Mutating a nanobody against an Asgard CRM domain-containing protein

The target was a CRM domain-containing protein from the Asgard group, possibly a single domain of it.

Target sequence: MKNDKDSVRIKITWQEPALMQIGKGGVSANIIEEAKRLLKKHQYMKVRILRSALGDSTKGDLLSSLCQKTGAKLDGFRGNTAVIYKTRQMQAFQ

Starting nanobody, numbered sequentially rather than by an antibody scheme: QVQLVESGGGLVQPGGSLRLSCAASGFNIGFYVLAWFRQAPGKEREGVSWLEGWNDDTTYVDSVKDRFTISRHNANNTVYLQMNMLKPEDTAIYYCAASDASGSDRGEPSYIYWGQGTQVTVSS

Predicted structure:
Amino acid sequence: MKNDKDSVRIKITWQEPALMQIGKGGVSANIIEEAKRLLKKHQYMKVRILRSALGDSTKGDLLSSLCQKTGAKLDGFRGNTAVIYKTRQMQAFQ
Amino acid sequence: QVQLVESGGGLVQPGGSLRLSCAASGFNIGFYVLAWFRQAPGKEREGVSWLEGWNDDTTYVDSVKDRFTISRHNANNTVYLQMNMLKPEDTAIYYCAASDASGSDRGEPSYIYWGQGTQVTVSS
Repeated sequence: MKNDKDSVRIKITWQEPALMQIGKGGVSANIIEEAKRLLKKHQYMKVRILRSALGDSTKGDLLSSLCQKTGAKLDGFRGNTAVIYKTRQMQAFQ
Repeated sequence: QVQLVESGGGLVQPGGSLRLSCAASGFNIGFYVLAWFRQAPGKEREGVSWLEGWNDDTTYVDSVKDRFTISRHNANNTVYLQMNMLKPEDTAIYYCAASDASGSDRGEPSYIYWGQGTQVTVSS
């Protein structure tokens, strides 16, 4: 667990554009499947959370749902963006 | 349905120790910044300790540094504050709180979930 993520990749991921954004549909089936595809290809990605995705919810609850349904882990938040990751080791273990 | 419930407060002599617990329900603490605040009689509530739930990075105010330790236990969704070498000036109601803001925001206005508090009294 503690050695699952690459700190250099995380730093780079924070500096790159978000690979997806989550809008008013929230964590829909389509969003979950796209997130799984991107995580399989990139392992690390920044996600943008539009205000319309939240409704009465929080960023924490939204990302908890996304991570639970994709098997990803959270690195953190910066404003309305977050970095999530699912390494090759994490994907093989599931 | 969100709830934070503090426990573990009480009366202790100077130099003693207490461990506070904060049981969270209705949300996953791993996706929040967790904090302990305290309010002494006649004073404004102040932040004491902070923990980023996703990486366990911690921060403390200078007055409690090296005496207090914030931690969490993932399996039971609980945050702790181990308080050692307690002083009379640590006497306060201690509150557990959670925020989904970035980990560097330590102020009260960014905290969205609050417990009802537990009394800690350090007295001879």

All structures and all effects on binding described here were computed, not measured.

The first candidate carried S99A, in the nanobody's CDR3, where Ser99 had no steady contact with the target. It came out ahead in the prediction and became the working design. Ala99 made no steady contact either, but the nanobody's Ala101 now packed against target Phe77, while its Trp54 lost a hydrogen bond and packing with target Asp75. The benefit was probably indirect, perhaps a change in how the loop settled.

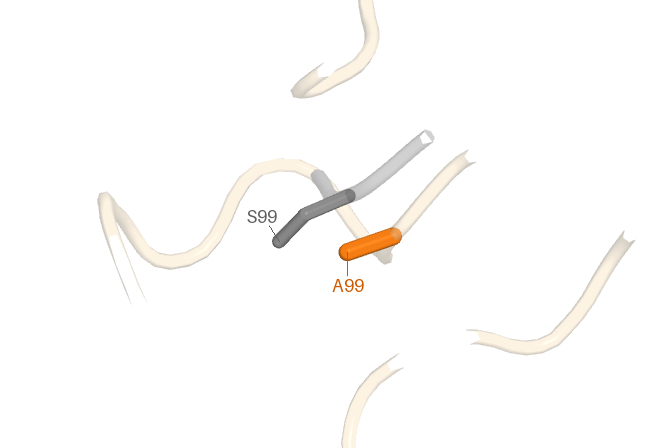
S99A, with the old side chain gray and the new one orange; target residues, blue in these close-ups, are too distant to appear. Only one of the repeated predictions is pictured each time, with dashes for its possible hydrogen bonds; some don't hold up in repeat predictions, and the text doesn't count them.

N28M/D100Q/A101I involved two loops. In CDR1, Asn28 grazed target Ser64. In CDR3, Asp100 packed against target Thr58 and Lys59 and hydrogen-bonded to the Lys59 backbone, while Ala101 rested on target Phe77. Predicted affinity decreased sharply. Met28 still grazed Ser64, and Gln100 kept the hydrogen bond and Thr58 contact but lost the Lys59 packing. Ile101 stayed on Phe77 and added a backbone hydrogen bond to Lys59, and the nanobody's Trp54 regained its Asp75 contacts. Removing a negative charge beside a lysine may have outweighed these gains, though no mutation could be singled out.

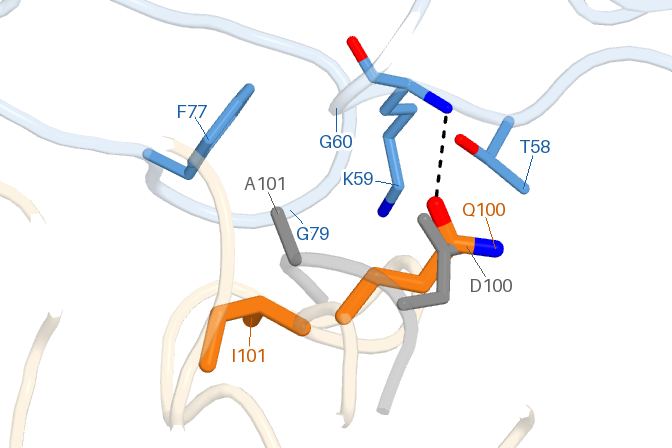
D100Q and A101I beside target Thr58, Lys59 and Phe77.

N28S/F31R/Y32Q lay entirely in CDR1. Asn28 was marginal, but Phe31 packed against Gly60, Leu63, Ser64 and Cys67 on a target helix and Leu74 and Phe77 on a strand. Tyr32 lay against target Gly60 and hydrogen-bonded to Thr58 and to Asp61, including its backbone. This candidate came out far behind in the prediction, with no reliable placement on the target. Arginine would bring charge into a largely nonpolar patch and glutamine lacks tyrosine's flat ring, so either could have contributed.

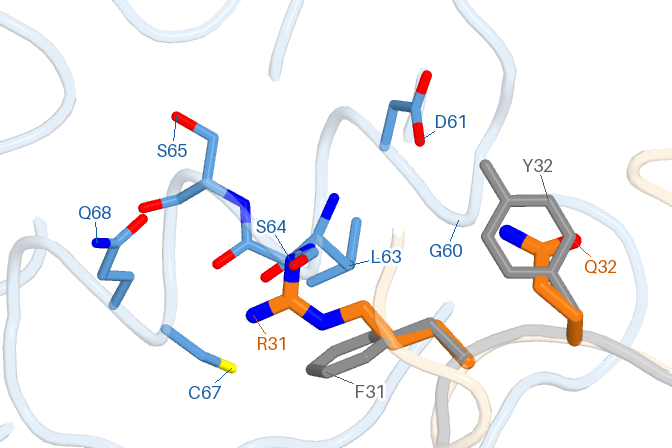
F31R and Y32Q laid onto the earlier pose, near target Gly60, Asp61, Leu63 and Ser64.

The next candidate, A101Y, put a large aromatic side chain where the nanobody's alanine touched target Phe77. It was predicted to diminish binding greatly, and no trustworthy complex emerged. The loop in this design may not have accommodated the ring, but there were no contacts from which to judge.

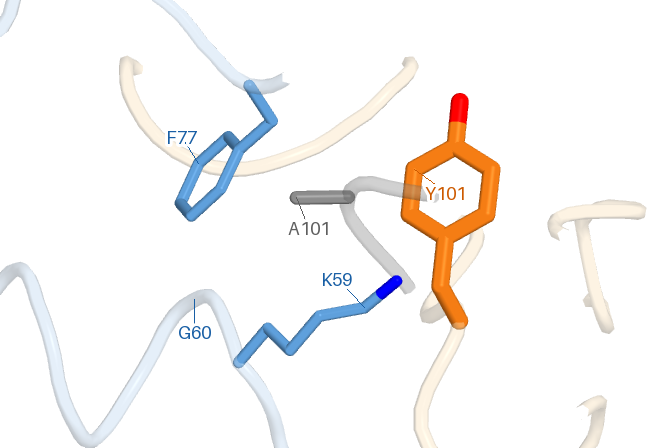
A101Y laid onto the earlier pose, with target Lys59, Gly60 and Phe77.

F31W enlarged the CDR1 ring that sat between the target's helix and strand, among Leu63, Cys67, Leu74 and Phe77. The mutation was expected to hurt badly, and the nanobody's position became uncertain. Tryptophan preserved the aromatic character, which suggested that this patch was selective about size and shape as well.

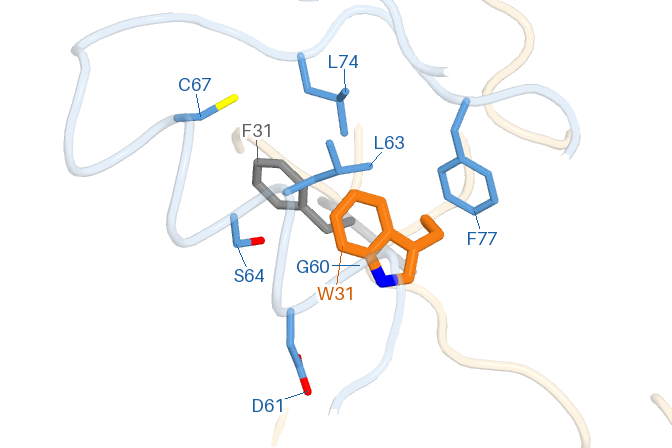
F31W among target Leu63, Cys67, Leu74 and Phe77.

S102W replaced a CDR3 serine that only brushed target Lys59. Predicted affinity decreased steeply. Trp102 found no steady partner on the target, so the contacts did little to explain the loss, although the added bulk may have disturbed the loop.

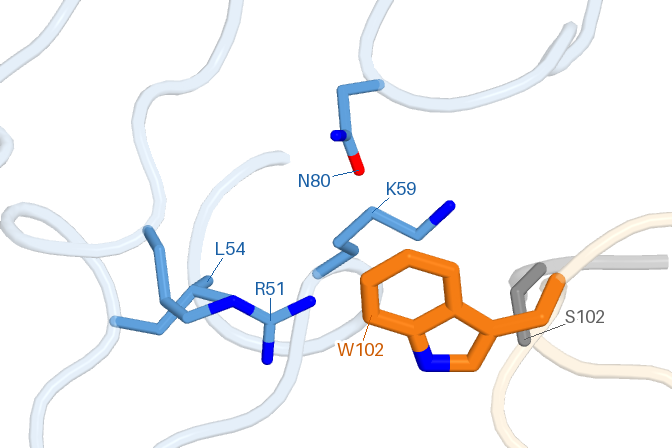
S102W with target Arg51, Leu54, Lys59 and Asn80.

N28D swapped an amide for an acid at the CDR1 position that grazed target Ser64. Predicted binding was essentially unchanged, and the mutation was not kept. Asp28 made the same faint contact, suggesting that a similarly sized side chain could carry a charge at this edge of the interface.

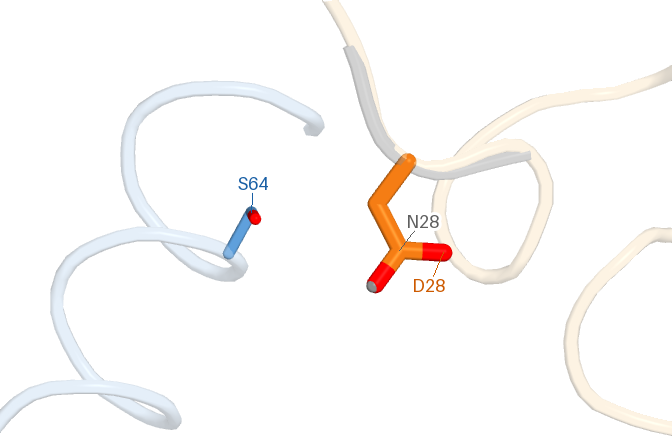
N28D beside target Ser64.

W54N/S102Y/Y113R combined a CDR2 mutation with two in CDR3. Trp54 lay against Leu74, Gly76 and Phe77 of the target strand, whereas Ser102 just reached target Lys59 and Tyr113 skimmed target Thr58 and Asp61. The combination fell far behind in the prediction and gave no dependable pose. Losing the broad tryptophan ring was a plausible cause, but the other mutations could have shared the blame.

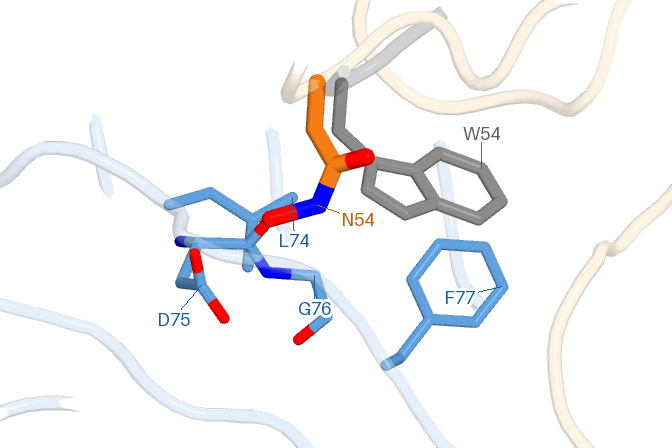
W54N against target Leu74, Asp75, Gly76 and Phe77.

F31L/Y32L/Y113I exchanged three nanobody aromatics for branched aliphatic residues. Phe31 filled the patch around target Leu63 and Leu74, Tyr32 hydrogen-bonded to target Thr58 and Asp61, and Tyr113 lightly touched that same pair. Together they were expected to hurt severely, and the complex could not be modelled with confidence. Hydrophobicity alone seemed insufficient, since leucine offers neither a flat ring nor a hydroxyl, though the individual effects were not separated.

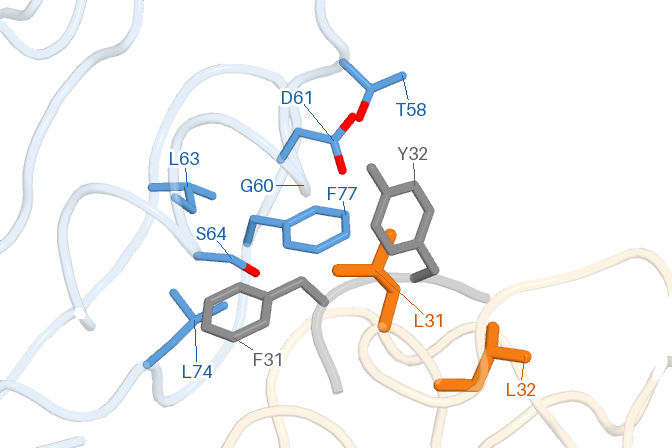
F31L and Y32L with target Thr58, Asp61, Leu63 and Leu74.

F31S/A101R/I112Q introduced polar side chains at three nonpolar nanobody positions. Phe31 bridged the target's helix and strand, Ala101 touched target Phe77, and Ile112 had a glancing contact with target Thr58. Predicted affinity decreased heavily, leaving no credible binding arrangement. Serine would leave much of the Phe31 patch uncovered, and arginine would bring positive charge near target Lys59, but neither was tested alone.

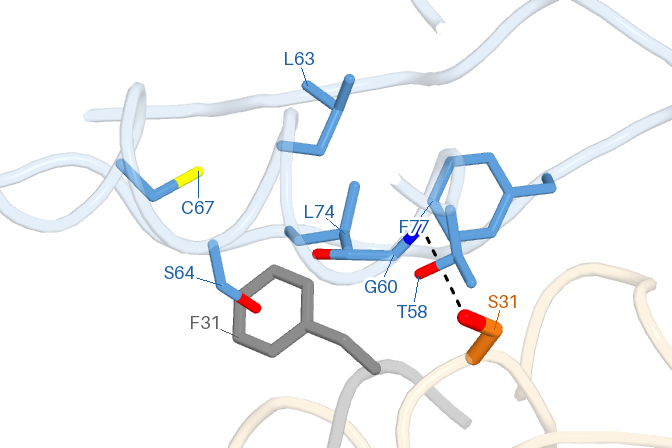
F31S facing target Leu63, Cys67, Leu74 and Phe77.

Y32W altered the CDR1 residue that packed against target Gly60 and hydrogen-bonded to Thr58 and Asp61. This was predicted to diminish binding by a wide margin, and no reliable pose was found. Tryptophan is wider and has no hydroxyl, so it probably could not reproduce tyrosine's combination of close packing and polar contacts.

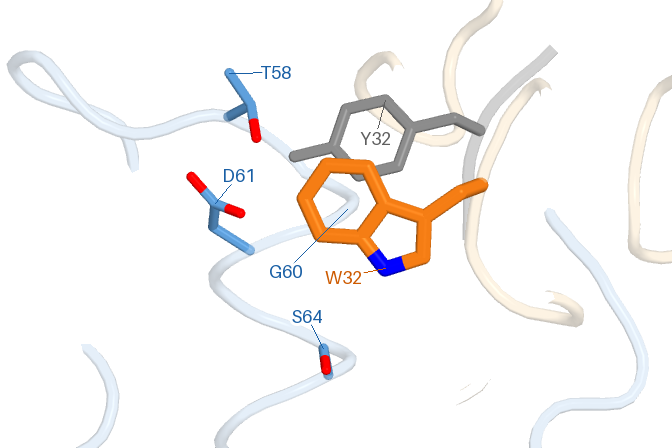
Y32W near target Thr58, Gly60 and Asp61.

F27I removed a CDR1 ring that made only faint contact with target Asp61. The candidate came out level with the working design in the prediction and was set aside. Ile27 had no steady target contact, implying that the original touch contributed little.

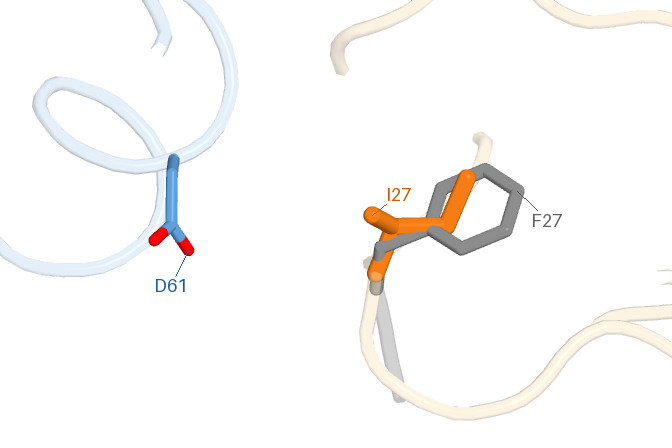
F27I near target Asp61.

F27L placed leucine at the same nanobody position, where phenylalanine brushed target Asp61. Predicted affinity hardly moved, and Phe27 was retained. Leu27 also lacked a steady contact, so a ring appeared unnecessary here.

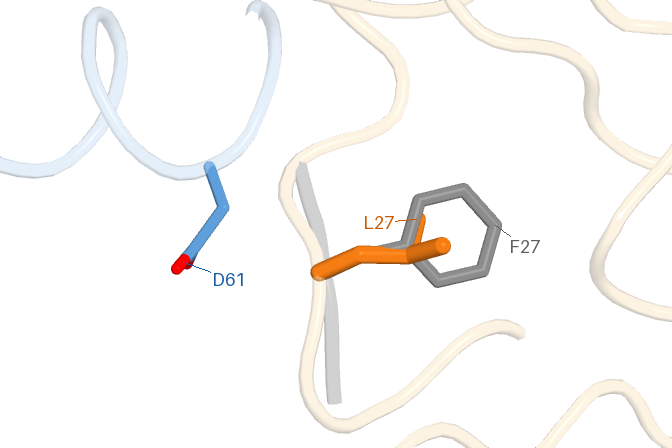
F27L with target Asp61.

V33I/G107E/P109S changed one residue in CDR1 and two in CDR3, none in steady contact with the target. The trio was predicted to boost binding and joined S99A in the working design. The new residues made no steady contacts either, leaving the gain unexplained at the interface. They may have altered loop shape or support, as replacing glycine and proline often does, but credit belonged only to the set.

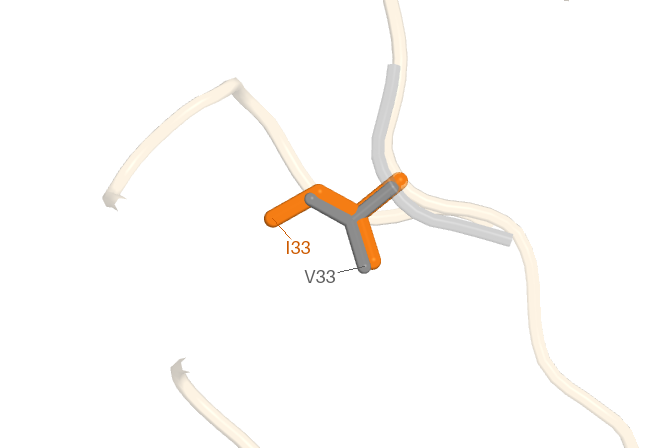
V33I, with no target residue close enough to be drawn.

W54N was then made alone, at the CDR2 tryptophan covering target Leu74, Gly76 and Phe77. It came out far behind in the prediction, with no convincing placement. This mutation was therefore enough to cause a large loss by itself. Glycine leaves a strand's backbone exposed to a flat ring, and a small polar asparagine probably could not cover that surface.

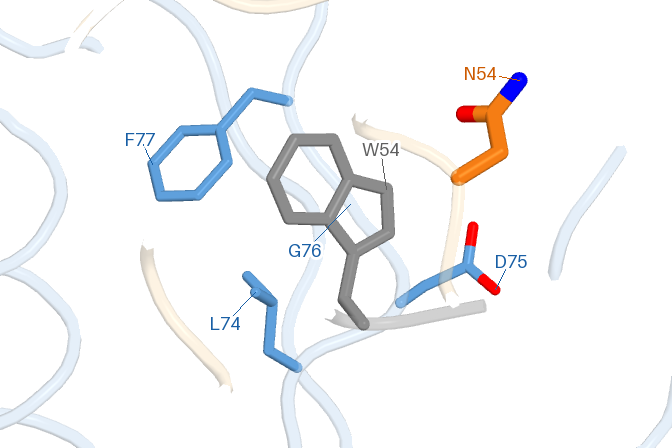
W54N laid onto the earlier pose, against target Leu74, Asp75, Gly76 and Phe77.

F27W enlarged the CDR1 side chain that grazed target Asp61. It was expected to hurt, and the working design stood. Trp27 made the same faint contact, so the interface offered no clear explanation. Since isoleucine and leucine had been tolerated, the larger ring may have crowded the nanobody's own loop.

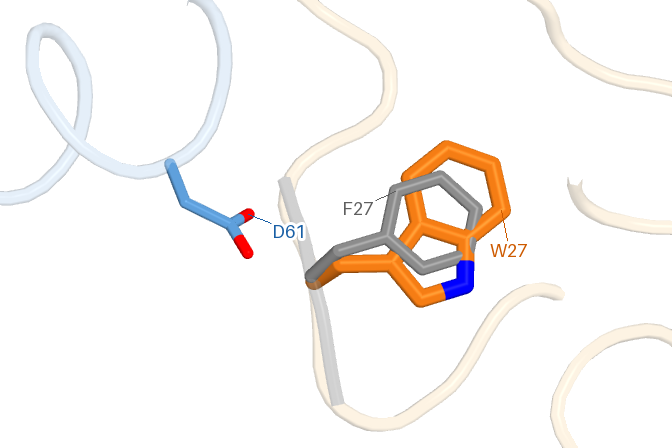
F27W beside target Asp61.

A101Y was tried again, now on the working design containing V33I/G107E/P109S. Here the nanobody's Ala101 touched target Phe77 and used its backbone to hydrogen-bond to target Lys59. Predicted affinity increased, and the mutation was kept. Tyr101 preserved both contacts and extended its packing to target Arg78 and Gly79, a likely source of the gain. The same mutation had been strongly unfavorable earlier, so the three intervening mutations may have positioned CDR3 to accept the ring.

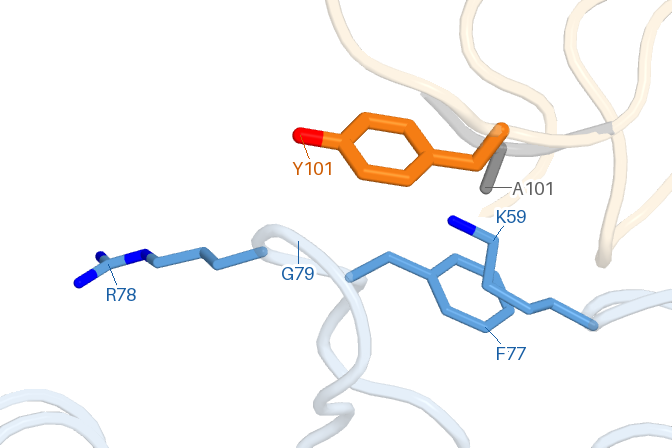
A101Y with target Lys59, Phe77, Arg78 and Gly79.

The best design overall carried V33I/S99A/A101Y/G107E/P109S. It came out far ahead of the starting nanobody in the prediction, with a confidently modelled interface.

Final sequence: QVQLVESGGGLVQPGGSLRLSCAASGFNIGFYILAWFRQAPGKEREGVSWLEGWNDDTTYVDSVKDRFTISRHNANNTVYLQMNMLKPEDTAIYYCAAADYSGSDREESSYIYWGQGTQVTVSS

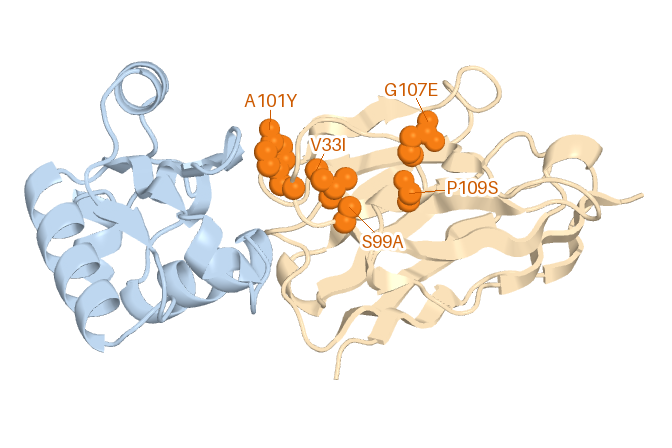
The final complex, with the target pale blue, the nanobody pale orange and side chains that differ from the start as orange spheres.

For this target, the predictions favored aromatic side chains fitted to a helix and its neighboring strand. Nanobody position 31 was best served by phenylalanine against target Gly60, Leu63, Ser64, Cys67 and Leu74. Position 32 favored tyrosine, packing against target Gly60 and hydrogen-bonding to Thr58 and Asp61, and position 54 favored tryptophan across the target strand from Leu74 to Phe77. In CDR3, Asp100 packed against target Thr58 and Lys59 and hydrogen-bonded to the backbone of Lys59 and Gly60, although its importance was never isolated. Tyrosine at 101 extended the interface over target Phe77, Arg78 and Gly79, but was favored only alongside Ile33, Glu107 and Ser109.

The predictions argued against tryptophan at nanobody positions 27, 31, 32 and 102, against asparagine at 54, and against combinations that stripped the rings from 31 and 32. Isoleucine or leucine at 27 and aspartate at 28 were tolerated without benefit. The favored approach was to preserve the three original aromatic anchors, vary the loop residues that do not touch the target, and reassess a contact mutation once its surroundings have changed.